How can a small helical protein grip a surface where aromatic and aliphatic side chains lie among charged ones? Burying the oily groups is favorable, but any polar group buried with them needs a partner to replace the water it loses. The target here is a bacterial PadR family transcriptional regulator.

Target sequence: MFDGGELKLVLLRLIREEARHGYDLIKAVETLTGGAYAPSPGVVYPTLTLLKDMGFVEEIDNPSSSRKLYQVTEEGIAHLEQQQELVGELIKRLESVAEARGRTDALPVRRAMNNLRTALIDKLTRGAKRETVLDIAALIDEAAQKIERL

Starting binder: GMKEEIFELAEILYEEYKELGEELTYEDINYFLFELLEIVYEFDPDLADEVAFKMYLREAELKEEYEDNPEAYLEAVYEYFKEYVDELLS

The two are predicted to dock like this:
């Protein structure tokens, strides 16, 4: 999806908007592409290391949390401002690619699946009874059967 | 508990991706991993970040070992995901 220089700028832009953990950057890129693409951890974490080594981001440690939070530095902000037009073009390109590839092909289905997943997690984290679990399974089976007959 | 609930949801997701069979791509598997991590995130965002980092450390080896074999790569990603969740919750 990106070359290494492009991903670096996108991640730096996202970190400038708000300090983020590494996983939150994976989520943010997935959101930016409208669900068309989620970068793997093996793409995102080395890019963060590069940004840190270049002095554009820094880690913030919290004694009460094991998560590394990344925030932009003054040098990182200056770099983004210097590359402002390119960063803007990259963001627009990603949004256009998402619309051309992923959104128009399957967006309503992806949104429906995400809604279903959220509902399942919410129900199960509240300690669903056996009856509720069986009812959920039946609903999913029924939907699958109806989809097969379209 | 939390681990059992995560694994139940993850198994449903895994079976869904297995059904792609020969049409399964590495891009599908990257998204599968993202969805696994989203399941974890809903229970414990810190755990999701820790699991994602451990998966990163393994990713290059798995891609090389299972080059040209997406179905085996899918299984490996799922098994390591479960191992790391189990380790971090124990």
């Amino acid at each position: 999806m990106f070359d290494g220089g492009e991903l670096k700028l996108v991640l730096l832009r996202l970190i400038r908007e708000e300090a983020r953990h590494g996983y939150d950057l994976i989520k943010a890129v997935e959101t930016l592409t409208g669900g068309a693409y989620a970068p793997s951890p093996g793409v995102v974490y080395p890019t963060l290391t590069l940004l840190k080594d270049m002095g554009f981001v820094e880690e913030i440690d919290n004694p009460s949390s094991s998560r590394k939070l990344y925030q932009v530095t003054e040098e990182g902000i200056a770099h983004l401002e210097q590359q402002q037009e390119l960063v803007g073009e990259l963001i627009k390109r990603l949004e256009s690619v998402a619309e051309a590839r992923g959104r128009t092909d399957a967006l309503p289905v992806r949104r429906a699946m995400n809604n279903l997943r959220t509902a399942l997690i919410d129900k199960l984290t509240r300690g669903a009874k056996r009856e509720t679990v069986l009812d959920i399974a039946a609903l999913i089976d029924e939907a699958a059967q109806k989809i097969e007959r379209l | 508990g939390m681990k059992e609930e995560i694994f139940e949801l993850a198994e449903i997701l895994y079976e869904e991706y297995k059904e792609l069979g020969e049409e399964l791509t590495y891009e599908d598997i990257n998204y599968f991993l993202f969805e696994l991590l989203e399941i974890v995130y809903e229970f414990d965002p810190d755990l999701a970040d820790e699991v994602a980092f451990k998966m990163y450390l393994r990713e290059a080896e798995l891609k090389e070992e299972y080059e040209d074999n997406p179905e085996a790569y899918l299984e490996a990603v799922y098994e390591y995901f479960k191992e790391y969740v189990d380790e971090l919750l124990s």

All structures and binding outcomes here come from computer modelling, not from experiment. Each mutant alters the binder and is compared with the running best, initially the starting design.

## Mutant 1

What follows from Glu38Leu in helix 2 and Glu50Asp in helix 3? The mutant is predicted to bind much more weakly, with no reliable pose. Glu38 hydrogen-bonds to target Tyr23 and forms a salt bridge with target Lys27, while Glu50 hydrogen-bonds to target Ser66. Leucine has no charge and aspartate has less reach, so either could be responsible.

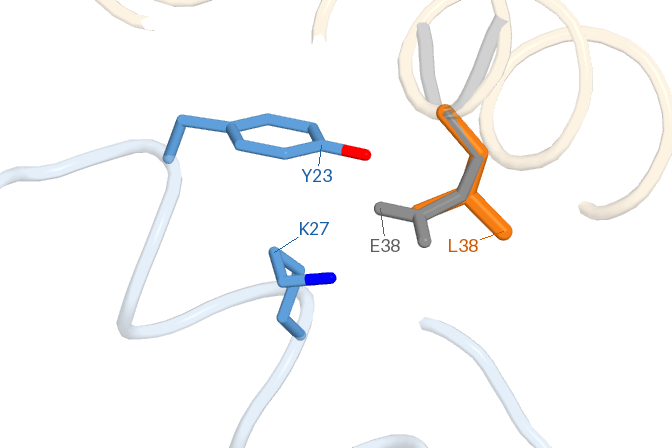
Glu38Leu, laid onto the earlier pose beside target Tyr23 and Lys27, with the old side chain gray, the new one orange and target residues blue. Here and below, any dashes link polar atoms that lie close in one sampled model; a bond that most other predictions lack is treated as absent in the text.

## Mutant 2

How does Ala52Leu in helix 3 fare? It is predicted to bind more weakly, and its placement is uncertain. Alanine's methyl group rests against target Tyr45, where leucine may be too bulky.

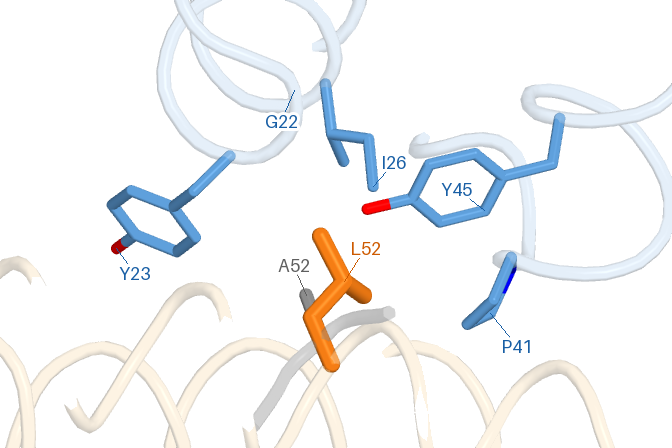
Ala52Leu near target Tyr23, Pro41 and Tyr45.

## Mutant 3

What do Glu27Trp and Asn30Ile do in helix 2? Together they are predicted to weaken binding greatly, leaving no convincing pose. Glu27 has no lasting target contact, and Asn30 only grazes target Ala38 and Ser40, so lost contacts explain little.

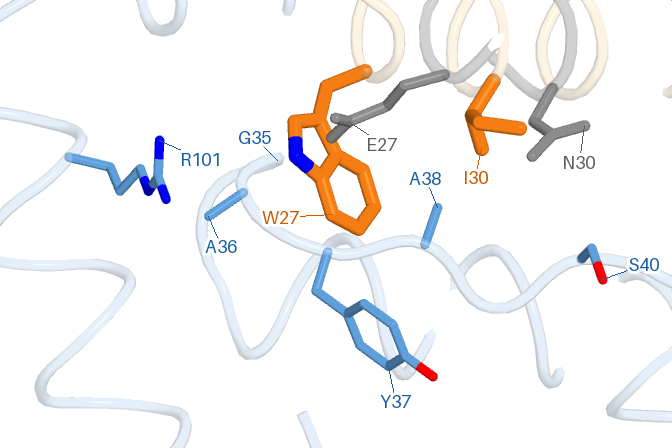
Glu27Trp and Asn30Ile near target Tyr37, Ala38 and Ser40.

## Mutant 4

What about Pro45Asn, early in helix 3? Much weaker binding is predicted, without a dependable pose. The binder's proline merely brushes target Arg67, so its value may lie in a rigid ring that shapes the start of the helix.

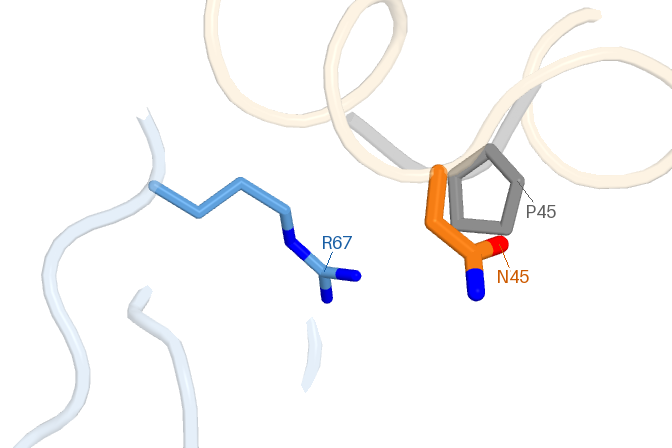
Pro45Asn, laid onto the earlier pose beside target Arg67.

## Mutant 5

How does Glu38Asp change things? This mutant is predicted to bind more weakly, and its pose is unresolved. Aspartate keeps the charge but is one methylene shorter, suggesting that glutamate's length matters for reaching target Tyr23 and Lys27.

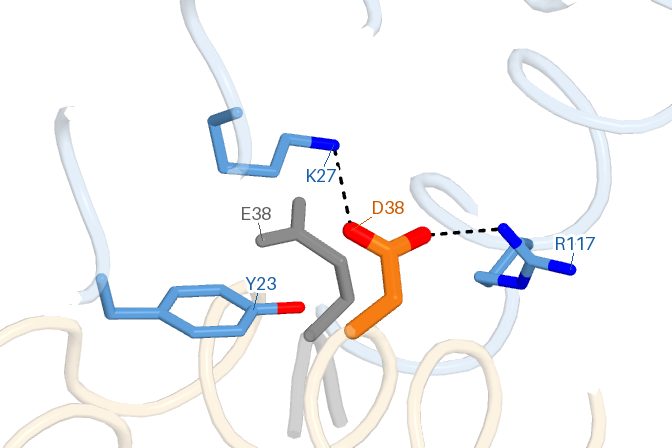
Glu38Asp near target Tyr23, Lys27 and Arg117.

## Mutant 6

What does Phe53Tyr do in helix 3? It is predicted to bind more tightly and becomes the running best. Both rings lie against target Tyr45. The added hydroxyl may suit a partly exposed spot, but no new contact accounts for the gain.

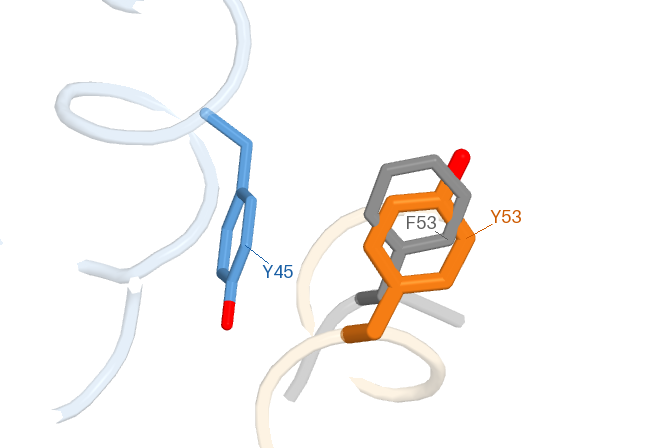
Phe53Tyr beside target Tyr45.

## Mutant 7

What happens with Phe34Leu and Glu38Leu in helix 2? The pair is predicted to bind far more weakly, with no trustworthy pose. Phe34 nestles among target Ile26, Lys27, Glu30 and Ala38, a patch that leucine may fill less well. Glu38's carboxylate is gone too, so the blame cannot be divided.

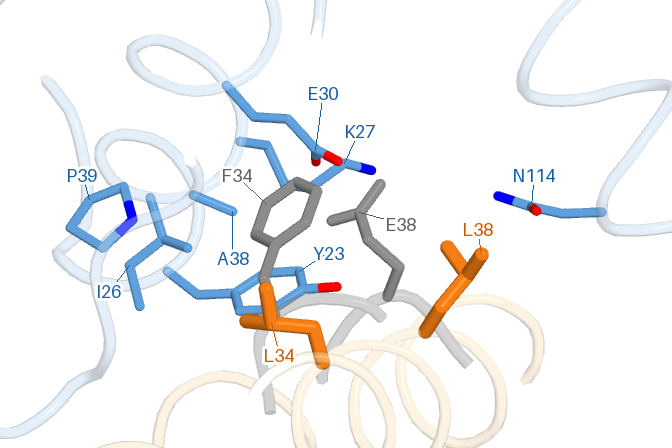
Phe34Leu and Glu38Leu near target Tyr23, Ile26, Lys27, Glu30 and Ala38.

## Mutant 8

How do Tyr31Leu and Leu37Ile fare in helix 2? Predicted binding is much weaker, and the pose is in doubt. Tyr31 hydrogen-bonds to target Glu30 and leans on target Ala38, while Leu37 touches target Tyr23. Losing the hydroxyl could hurt, as could isoleucine's branching next to the helix backbone.

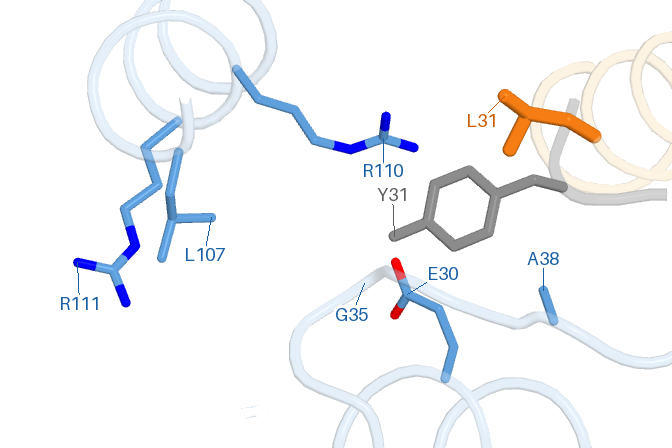
Tyr31Leu near target Glu30, Gly35 and Ala38.

## Mutant 9

What is the effect of Pro45Ser? The mutant is predicted to bind more weakly. Proline's glancing contact with target Arg67 disappears, although binder Asp49 now touches target His21. As with asparagine, the cost may be lost backbone rigidity.

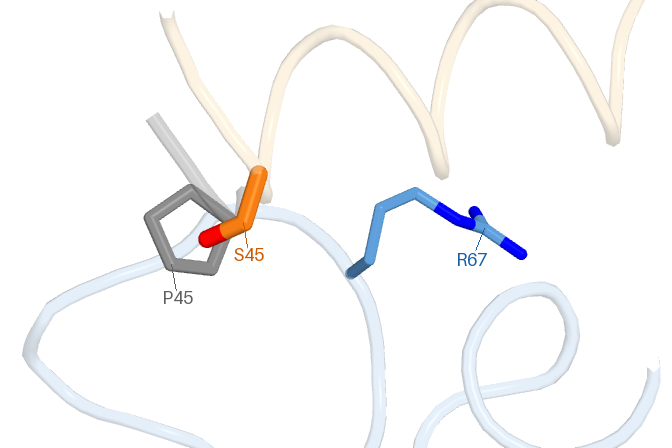
Pro45Ser beside target Arg67.

## Mutant 10

What comes of Asp49Val in helix 3? It is predicted to bind far more weakly and finds no clear pose. Asp49 lies by target Arg67 and hydrogen-bonds to target Tyr45 and the backbone of target Tyr23. Valine's side chain can make neither bond, which probably explains the loss.

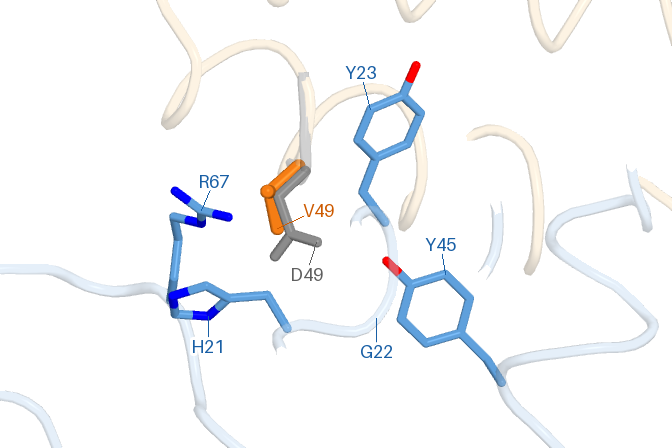
Asp49Val, laid onto the earlier pose near target Tyr23, Tyr45 and Arg67.

## Mutant 11

What happens when Tyr26Glu, Leu37Gly, Asp49Glu and Lys63Arg come together? The mutant is predicted to bind more tightly, and all four pass into the running best.

In helix 3, Glu49 keeps aspartate's hydrogen bonds and also reaches target Gly22, while binder Ala52 now touches target Pro41. In helix 2, Gly37 trades leucine's packing for a backbone hydrogen bond to target Tyr23. Binder position 26 still lacks a stable contact, and position 63 still just skims target Ser40. A closer fit around target Tyr23 is plausible, but no single mutation can be credited.

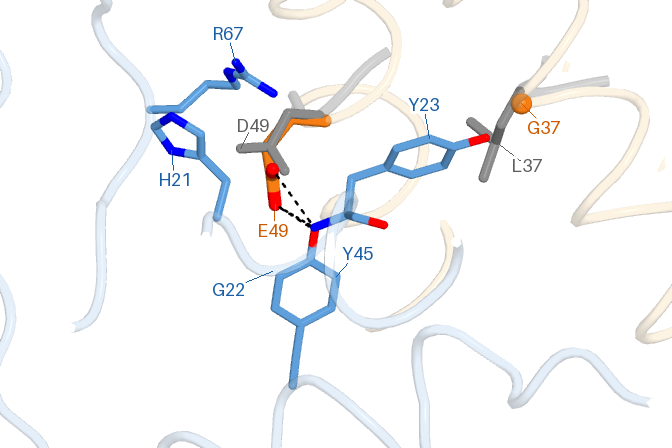
Asp49Glu and Leu37Gly near target Gly22, Tyr23, Tyr45 and Arg67.

## Mutant 12

How does Glu49Phe compare? Binding is predicted to be much weaker, with no settled pose. A bulky ring probably crowds the site and, like valine, cannot replace the hydrogen bonds to target Tyr23 and Tyr45.

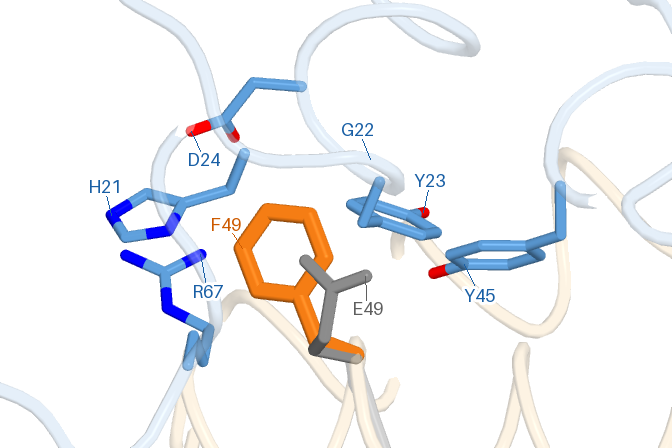
Glu49Phe, laid onto the earlier pose near target Tyr23, Tyr45 and Arg67.

## Mutant 13

What results from Glu16Leu in helix 1 with Glu49Asn? The mutant is predicted to bind more weakly, in a shifted pose. Binder position 16 exchanges a salt bridge with target Arg111 for packing against target Met113 and Leu116. Asn49 hydrogen-bonds to the target backbone at Gly22 and Tyr23 but loses target Tyr45 and Arg67.

Helix 1 gains other hydrophobic contacts, while binder Gly37 loses its hydrogen bond and Ala52 leaves target Pro41. The new packing apparently does not make up for these losses, though the two mutations cannot be judged separately.

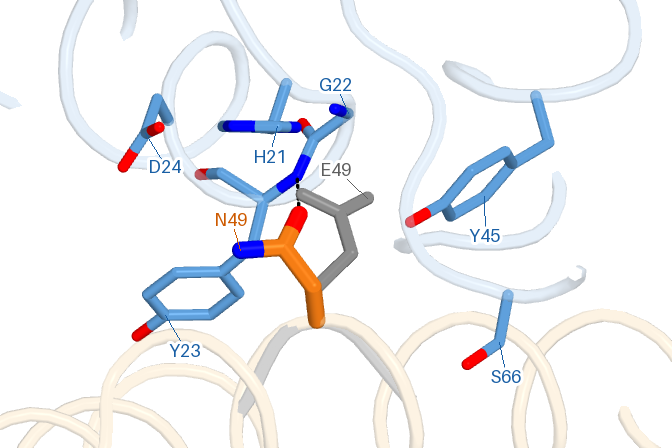
Glu49Asn near target His21, Gly22, Tyr23 and Tyr45, with the old binder laid onto the new pose.

## Mutant 14

What does Leu13Pro do in helix 1? It is predicted to bind much more weakly. Only a faint contact with target Arg111 is lost locally, but binder Leu33 leaves target Pro41 and binder Glu59 stops packing against target Gly42. Proline lacks the backbone NH needed within a helix, so it may distort the fold.

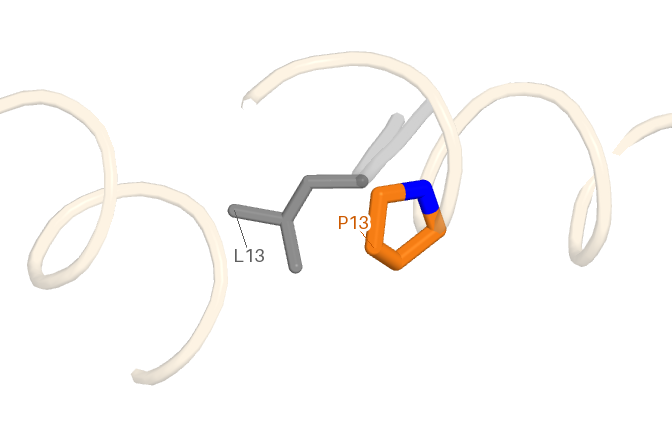
Leu13Pro, with the old binder laid onto the new pose and no target residue close enough to draw.

## Mutant 15

How does Thr25Asp, in a loop, fare? It is predicted to bind about as tightly, and the running best stands. Neither residue holds a contact with the target, which fits the indifference.

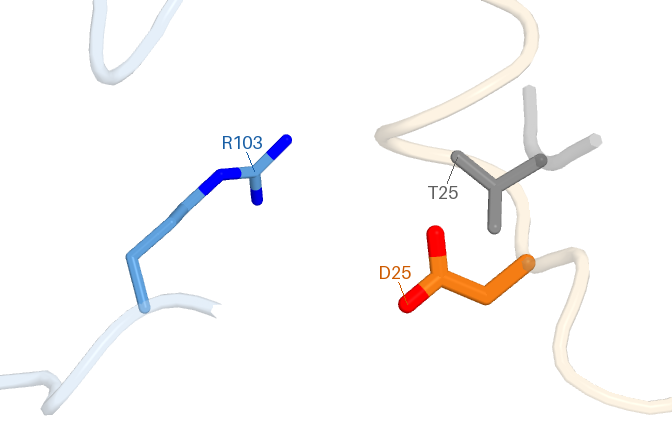
Thr25Asp with target Arg103.

## Mutant 16

What follows from Glu15Gln and Leu20His in helix 1, with Phe34Ile and Tyr41Arg in helix 2? Far weaker binding is predicted, and no pose is credible. Glu15 has no persistent contact, and Leu20 hardly meets target Arg110. The likelier causes are removing Phe34's ring from the patch around target Ile26, and replacing Tyr41, which lies against target Tyr23 and Lys27, with a positive charge that could repel the lysine.

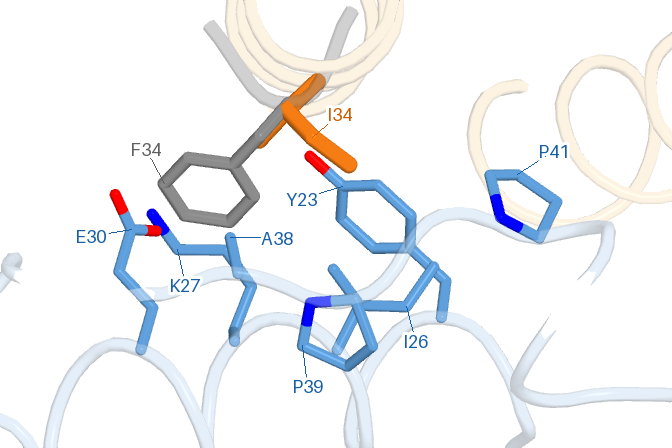
Phe34Ile near target Ile26, Lys27, Glu30 and Ala38.

## Mutant 17

What do Glu5Ala in helix 1 and Tyr56Ser in helix 3 do? This mutant is predicted to bind more tightly and becomes the running best. Binder position 5 has no regular target contact in either form. Ser56 keeps tyrosine's contacts with target Pro41 and Tyr45 but gives up target Gly42 and Pro46. Less bulk may let the helix sit more comfortably, though neither mutation is tested alone.

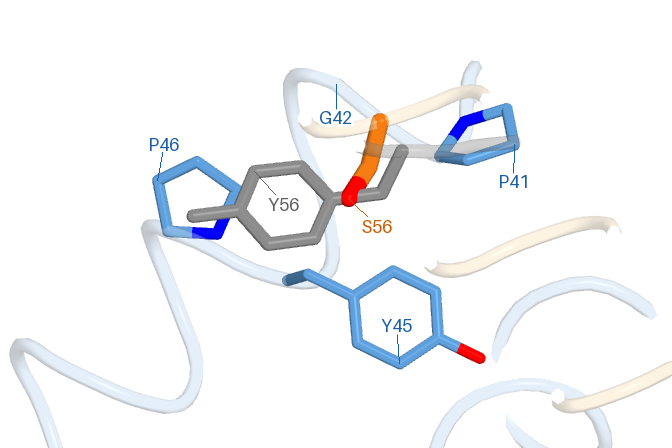
Tyr56Ser near target Pro41, Gly42, Tyr45 and Pro46.

## What this target favors

The best design overall carries Glu5Ala, Tyr26Glu, Leu37Gly, Asp49Glu, Phe53Tyr, Tyr56Ser and Lys63Arg. It is predicted to bind much more tightly than the start, with a confidently modelled interface.

Final binder: GMKEAIFELAEILYEEYKELGEELTEEDINYFLFELGEIVYEFDPDLAEEVAYKMSLREAELREEYEDNPEAYLEAVYEYFKEYVDELLS

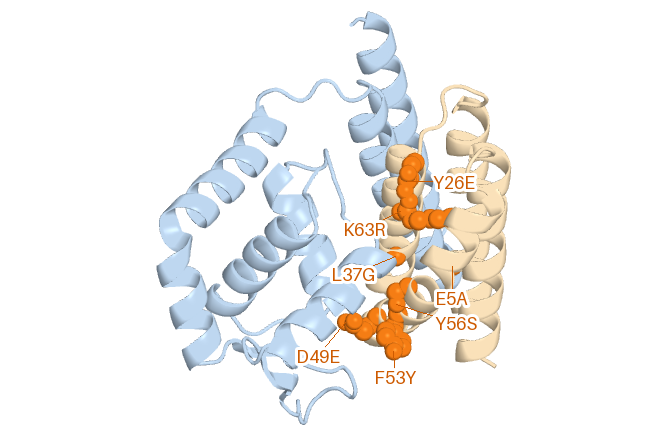
The final complex, with the target pale blue, the binder pale orange and side chains that differ from the start as orange spheres.

The predictions favor two glutamates around target Tyr23. Binder Glu38 hydrogen-bonds to it and pairs with target Lys27, while binder Glu49 hydrogen-bonds to its backbone and to target Tyr45, and pairs with target Arg67. Aromatic rings at binder positions 31, 34 and 41 cover the stretch from target Tyr23 to Ala38, though they are only ever changed alongside other residues. Against target Tyr45, the predictions favor tyrosine at binder position 53 and alanine at 52. Small residues at 37 and 56 also appear to suit, each on evidence from a combined mutant.

The models favor keeping the binder's Pro45, and disfavor shortening Glu38, enlarging Ala52, putting a hydrophobic side chain at position 49 or placing proline within helix 1.